User: The target is a RidA family protein from Streptomyces: MERDAVNPVSWSVGMGFNQGEIVSGHSRTLYISGQTAMSKDGRPEHDGDMAAQLALSVDNVEAVLAEADMSLANLVRLNVYTTDVDLLFQHYGVLSGRLGAAGVAPTTTMLGVNRLAVPGQMVELEGTAVA

The starting design is a 94-residue minibinder: MSLAEKLLKFLEKQKFSELVKKIDIEELEKYEKEFEKLGDEEAKELARAVKEFVEFIRAVVEIVKDGSPKSKSFLSFGNSILDLLKFKIKRIIQ

A model of the two together, with the target as the first chain:
């Protein structure tokens, strides 16, 4: 499997993502449903706490990856949805630290949305991984 | 103290809002050029990391130059990216 960064401009690479990425020679693609700060018991957690919600959302992405025998290093695409972009920016280090430690820079979109489906949830992560 | 350790010390004293100033951008560009002159594999990796960060800073300067309230939160985002750079440097030189 090969991953080839596509950067007609490079300013986003310092932010932790490529402008595009070609993936070739992989055999499996994992589509990851949106993950929020849900406990293993299906309870929404950390109401009002963006940093804790983001951390648990990443944990939940990792749990899906692990079930497929993958890790954060396999992420090629990440979508970040939040109800408060300014608050997410204050706590982005939670996500960027985890991705940085994994040595991965998935193509990324970050958007503000009016609401997430589960009341009290402020951030949701959707991803695609390959192996 | 190595050049990489000098860079790390410079960054540890900074918030991102300080690094967007012209003088601090020029200081980072000096580090990039010094690493390129050394030319070994570690130095090349450090030069690339600094170059990418400077390009990010320059993009942020254009984004925030209108002084709007949203500039403050975007600069906070920049602190997270600064921390990522410090982490990369530590990994490279360990």

How does it sit?

Reply: Its fifth helix lies along the target from D86 to A101, while its fourth meets target S10, V13 and M15. All structures and binding outcomes here are computed, with no experiment behind them.

User: Binder I81 rests on target M15, and binder L84 grazes target G16, S96 and G100. Say we introduce I81V and L84Q. Gain, loss, or no real change?

Reply: A predicted loss, with no reliable placement. Both reduce hydrophobic surface, which may matter. The start remains the parent sequence, the best so far, on which each mutant builds.

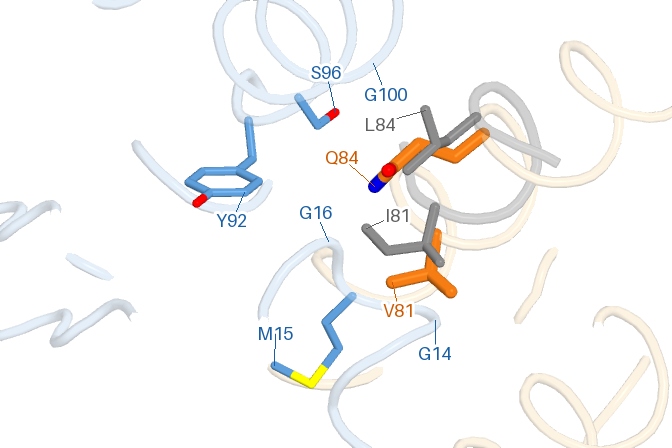
I81V and L84Q, old side chains gray and new ones orange, near target M15, G16 and S96 in blue. Only one of the repeated predictions is pictured each time, with dashes for its possible hydrogen bonds; only those that persist from model to model count as bonds in the text.

User: Binder S76 meets target Q90, and binder F77 nestles among target M15, F89, Y92 and M110. What is expected of S76D, F77Q and L84M?

Reply: Binding is likely much impaired, and no dependable pose emerges. Polar glutamine probably suits that hydrophobic patch poorly, though its effect isn't isolated.

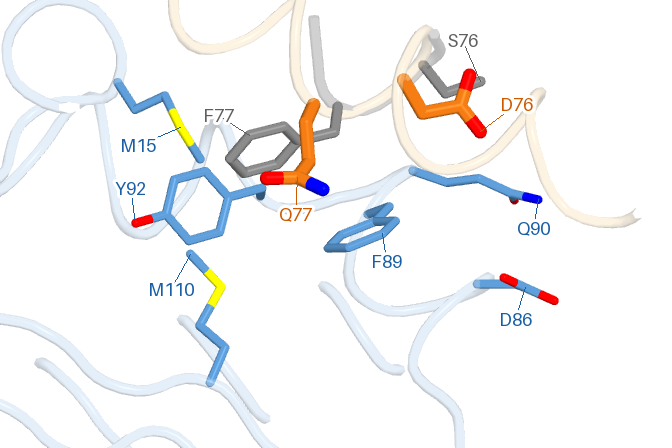
F77Q and S76D, overlaid on the earlier pose, near target F89, Q90 and Y92.

User: Binder F74 leans on target F89. Would F74T, with I81E and L84N, make a stronger or weaker candidate?

Reply: Far weaker, by prediction, with its position unresolved. All three swap hydrophobic groups for polar ones, which may be costly to bury.

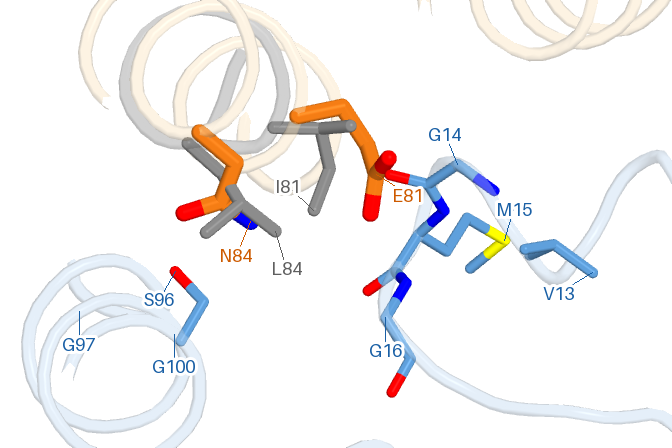
I81E and L84N, overlaid on the earlier pose, near target M15 and S96.

User: Binder E52 touches target V13, and binder S73 hydrogen-bonds to target D86. Suppose E52T, S73G and F77I were present. A poorer binder?

Reply: Yes, a far poorer one is predicted, without a clear pose. Losing the serine hydroxyl and the aromatic ring could both contribute.

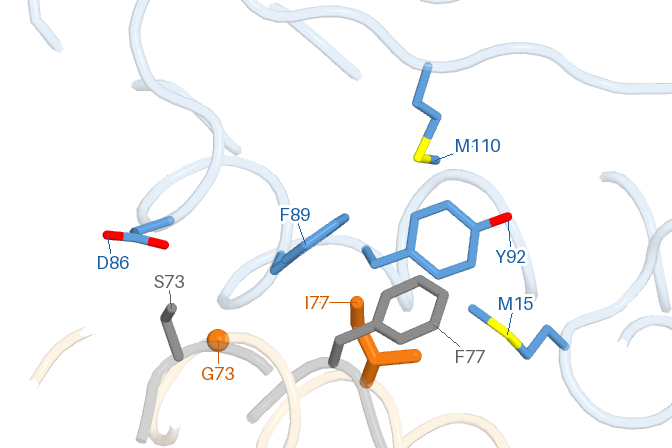
F77I and S73G near target D86, F89 and Y92.

User: At two of those sites, do S73D and F77Q compromise binding?

Reply: Yes, severely in the predictions, and placement is uncertain. Aspartate may repel target D86, while glutamine again removes the ring.

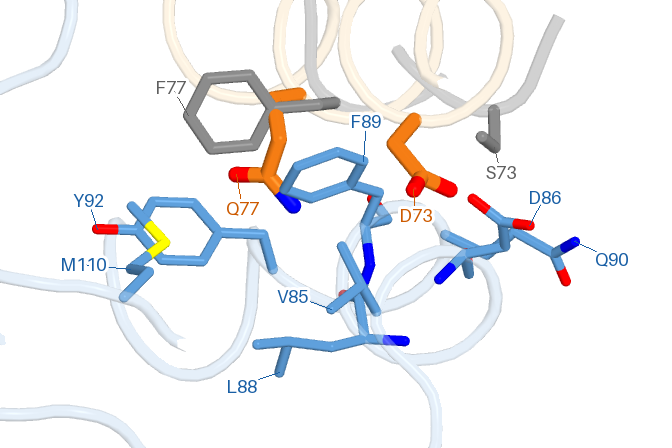
F77Q and S73D, overlaid on the earlier pose, near target D86 and Y92.

User: Binder F56, like I81, contacts target M15. Say we make E52D, F56M and I81G. Gain, loss, or neither?

Reply: A predicted gain, so this becomes the parent sequence. Binder D52 keeps target V13 and hydrogen-bonds to S10. Binder M56 spreads across target W11, G14 and M15, while binder G81 skims the latter two. Binder S80 loses target Y92 and G93. Flexible methionine and tiny glycine may let the surfaces settle together, but no single substitution can take the credit.

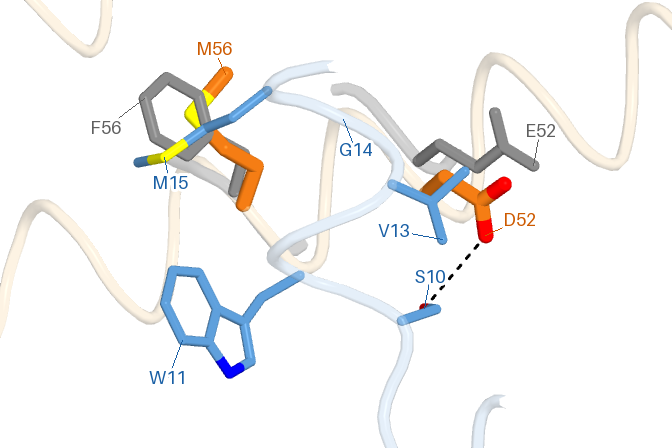
F56M and E52D near target S10, W11 and M15.

User: What is expected when D52G and F77L replace that aspartate and the ring beside target M110?

Reply: Binding is likely impaired. Binder G52 loses the hydrogen bond, and L77 keeps target M15, F89 and Y92 but misses M110. Leucine may lack the ring's reach.

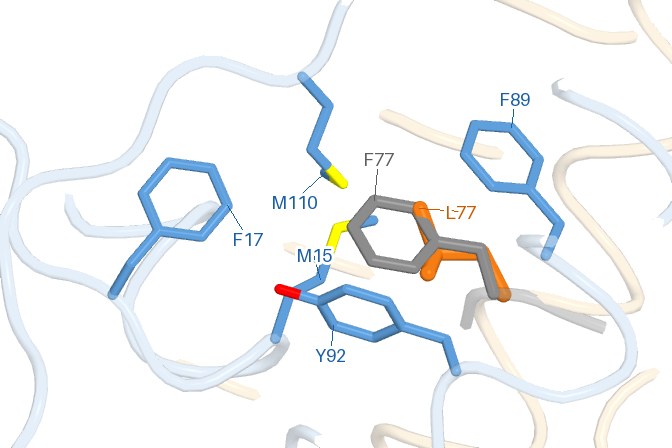
F77L near target M15, Y92 and M110.

User: Binder F74 now touches target M15 and F89; binder K88 has no steady partner. Is the F74E, K88Y mutant stronger or weaker?

Reply: Much weaker, the predictions suggest, with no settled pose. A charge against those hydrophobic residues is a plausible cause.

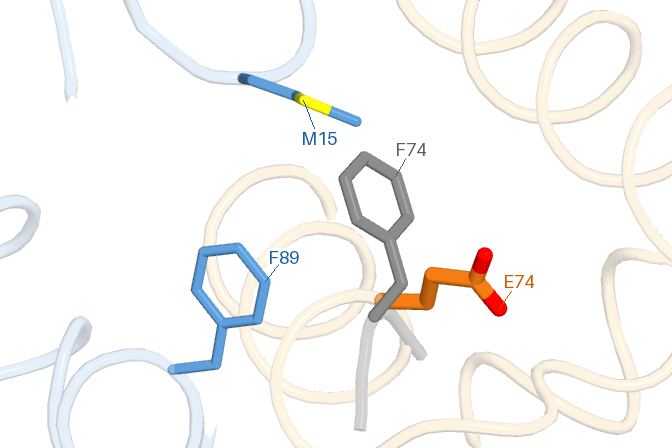
F74E, overlaid on the earlier pose, near target M15 and F89.

User: Binder G81 skims target G14 and M15. Would F74L with G81A make a poorer binder?

Reply: Yes, a far poorer one, as modelled. Binder L74 keeps target F89 but loses M15, while binder A81 makes the same faint contacts as glycine. That hardly explains so large a drop.

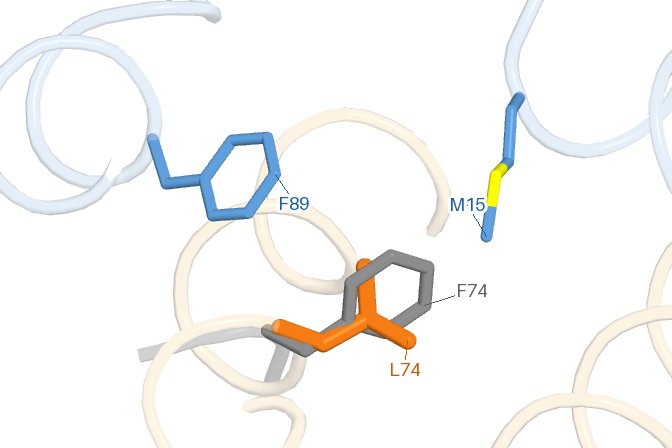
F74L near target M15 and F89.

User: Binder A59 rests against target W11. Do D52E, A59P and F74Y compromise binding?

Reply: Yes, predicted binding falls sharply, with no trustworthy pose. Proline may disrupt the fourth helix, so the other substitutions can't be judged separately.

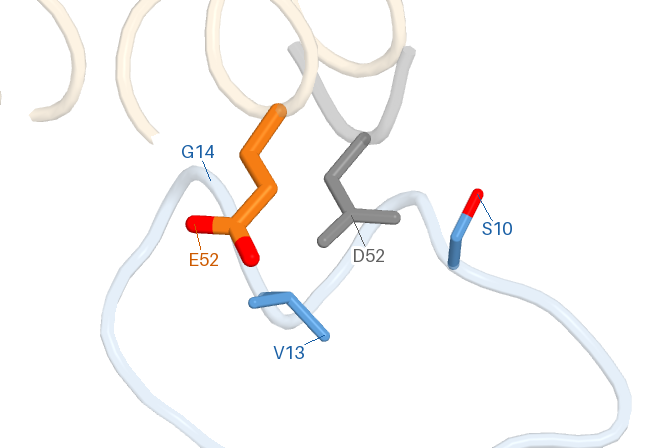
D52E near target S10 and V13.

User: Binder L84 now brushes target V13 through G16, and G100. Say we introduce G81N and L84K. Gain, loss, or no change?

Reply: A large predicted loss, with placement unresolved. Added bulk and charge may be unwelcome around target M15.

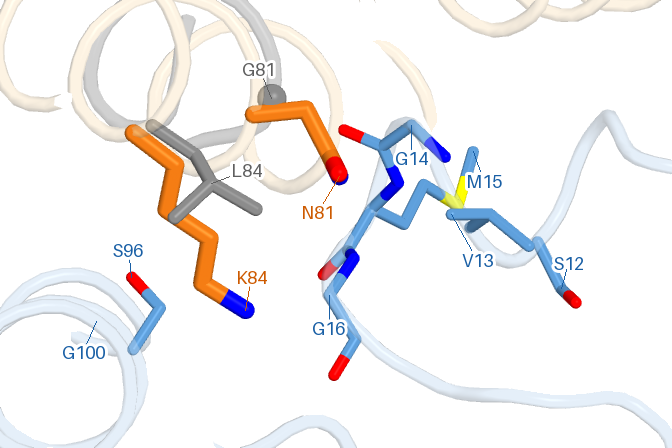
L84K and G81N, overlaid on the earlier pose, near target G14 and M15.

User: Binder D52 and S73 hydrogen-bond to target S10 and D86, respectively. What is expected of D52Y, S73R and L84T?

Reply: Binding is likely greatly impaired, and no firm pose emerges. Arginine could in principle pair with target D86, but larger side chains may not fit these polar sites.

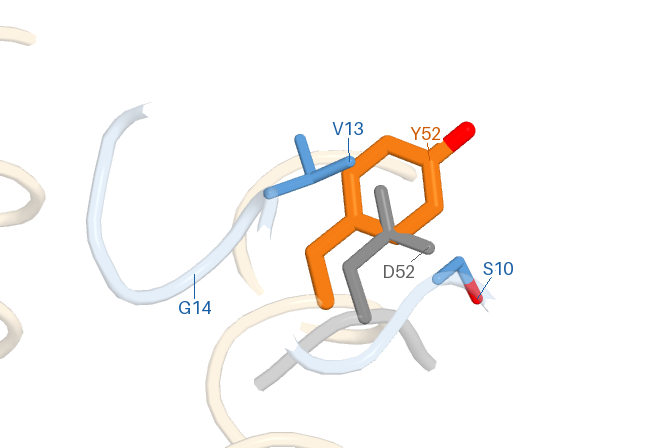
D52Y near target S10 and V13.

User: Binder F74 and F77 both contact target M15 and F89. Would F74M, F77I and L84I be stronger or weaker?

Reply: Weaker, by prediction. Binder M74 and I77 both lose target M15, and the latter also loses target M110. Binder I84 picks up target M15, and binder S80 hydrogen-bonds to the target's G93 backbone, apparently too little to replace the rings.

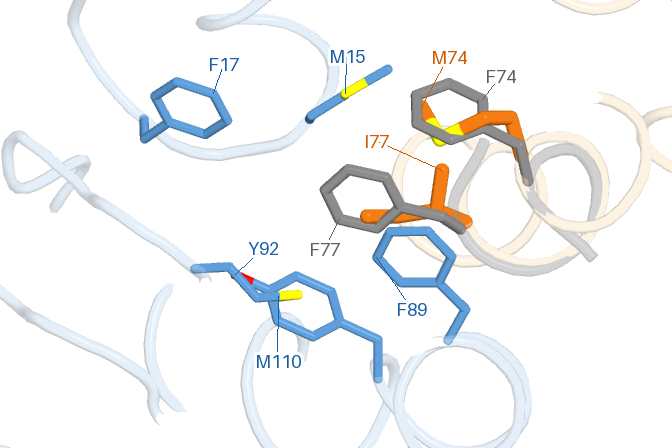
F77I and F74M near target M15, F89 and M110.

User: Binder F87 lies over target G100 and A101. Suppose D52L and F87W were present. A poorer binder?

Reply: Yes, a poorer one is expected. Binder L52 keeps target V13 but cannot hydrogen-bond to S10, and binder W87 shifts to target G97 and A101. Either change could be responsible.

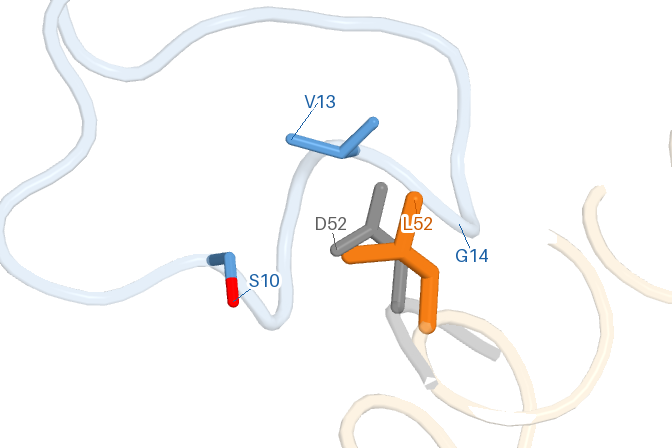
D52L near target S10 and V13.

User: Binder E55 grazes target S10 and W11, and binder V60 grazes target M15. Do E55D, V60A and F77M compromise binding?

Reply: Yes, as modelled. Binder D55 hydrogen-bonds to target S10 and meets W11, but binder A60 has no steady contact, and M77 loses target M15 and M110. The lost packing probably outweighs the gains.

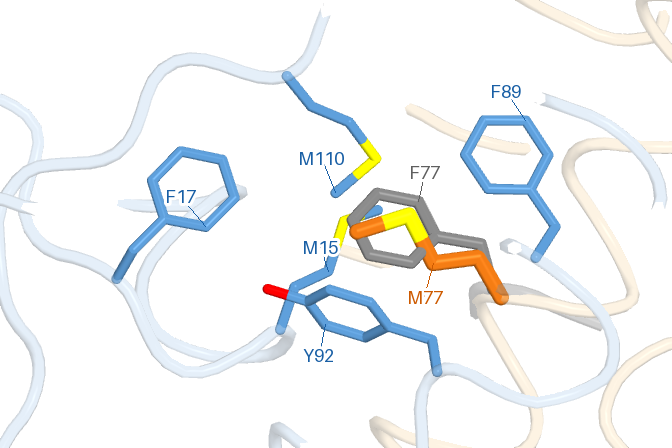
F77M near target M15, Y92 and M110.

User: Say A59Y and F74W replace the alanine against target W11 and the ring against target M15 and F89. Gain, loss, or neither?

Reply: A predicted gain, and both join the parent sequence. Binder Y59 stays on target W11, while binder W74 spans target W11, M15 and F89. Binder S80 regains target Y92. The larger rings plausibly fill space around the target's tryptophan, though their contributions aren't separated.

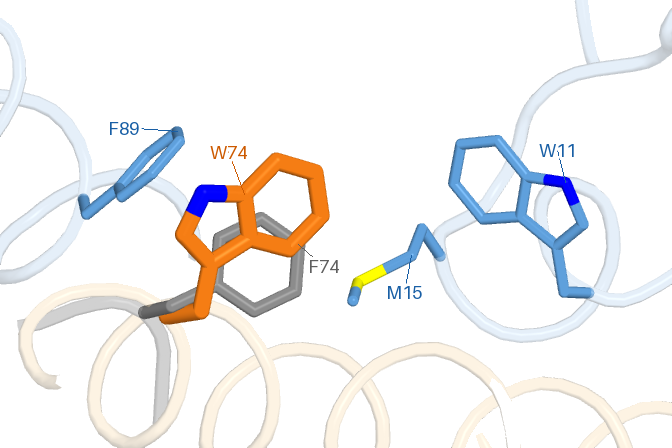
F74W near target W11, M15 and F89.

User: Binder S76 now meets target F89 and Q90, and binder K88 brushes target V13. What is expected of Y59F, S76D and K88Y?

Reply: Binding is likely comparable, so the parent sequence stays. Binder F59 and D76 keep the same partners, Y88 has no steady one, and L84 settles against target M15 and S96. The hydroxyl of binder Y59 seems dispensable.

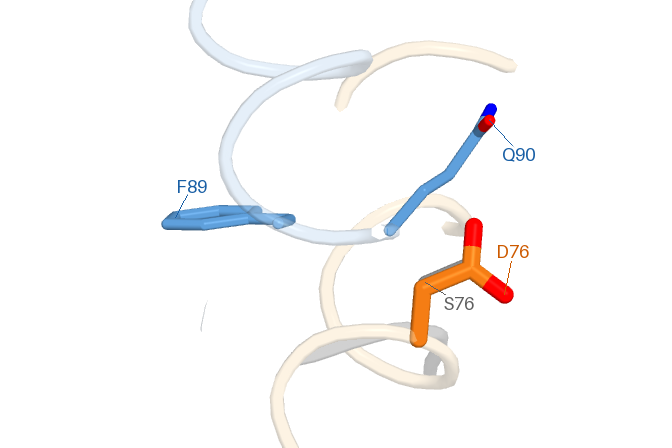
S76D near target F89 and Q90.

User: Would D52N and F87E, at the sites facing target S10 and V13 and target G100 and A101, be stronger or weaker?

Reply: Neither; predicted binding is about equivalent, and the parent sequence stays. Binder N52 keeps the aspartate's contacts, hydrogen bond included. Binder E87 loses its partners, but L84 again settles against target M15 and S96, perhaps compensating.

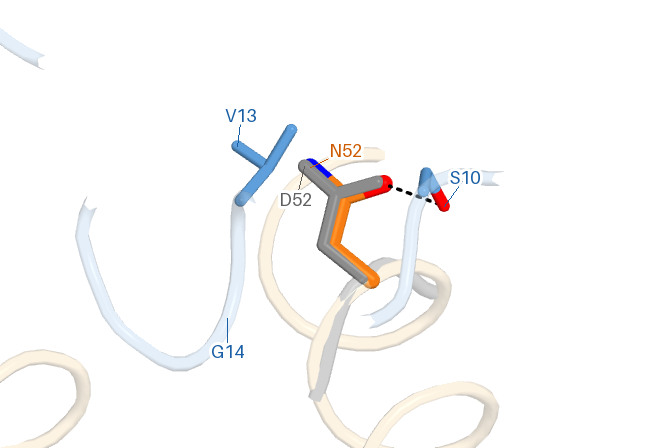
D52N near target S10 and V13.

User: Which design is best overall?

Reply: The one carrying E52D, F56M, A59Y, F74W and I81G, predicted to bind far better than the start, with a confidently modelled interface: MSLAEKLLKFLEKQKFSELVKKIDIEELEKYEKEFEKLGDEEAKELARAVKDFVEMIRYVVEIVKDGSPKSKSWLSFGNSGLDLLKFKIKRIIQ

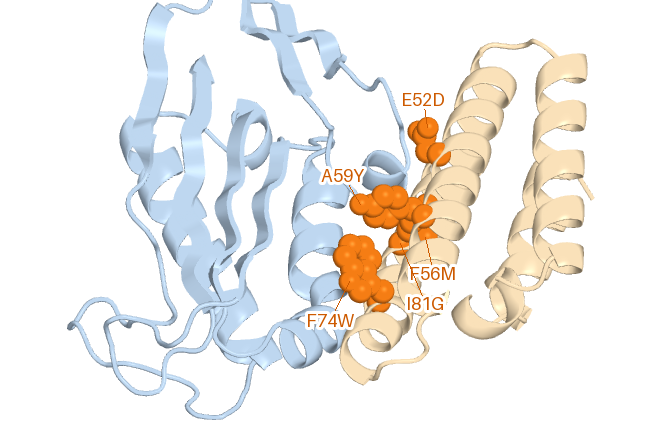
The final complex, target pale blue and binder pale orange, with side chains that differ from the start as orange spheres.

User: What does this target want from a binder?

Reply: The predictions favor broad hydrophobic coverage of target W11, M15, F89, Y92 and M110. On the binder, that means phenylalanine at 77, tryptophan at 74, methionine at 56 and an aromatic ring at 59, with glycine at 81. Short hydrogen-bonding side chains flank this core: aspartate or asparagine at 52 for target S10, and serine at 73 for target D86. Binder positions 76 and 87 appear more tolerant.

They disfavor nonaromatic replacements at binder positions 74 and 77, polar residues at 81 and 84, and proline within the fourth helix. Since every mutant combines substitutions, these preferences for individual positions remain inferences.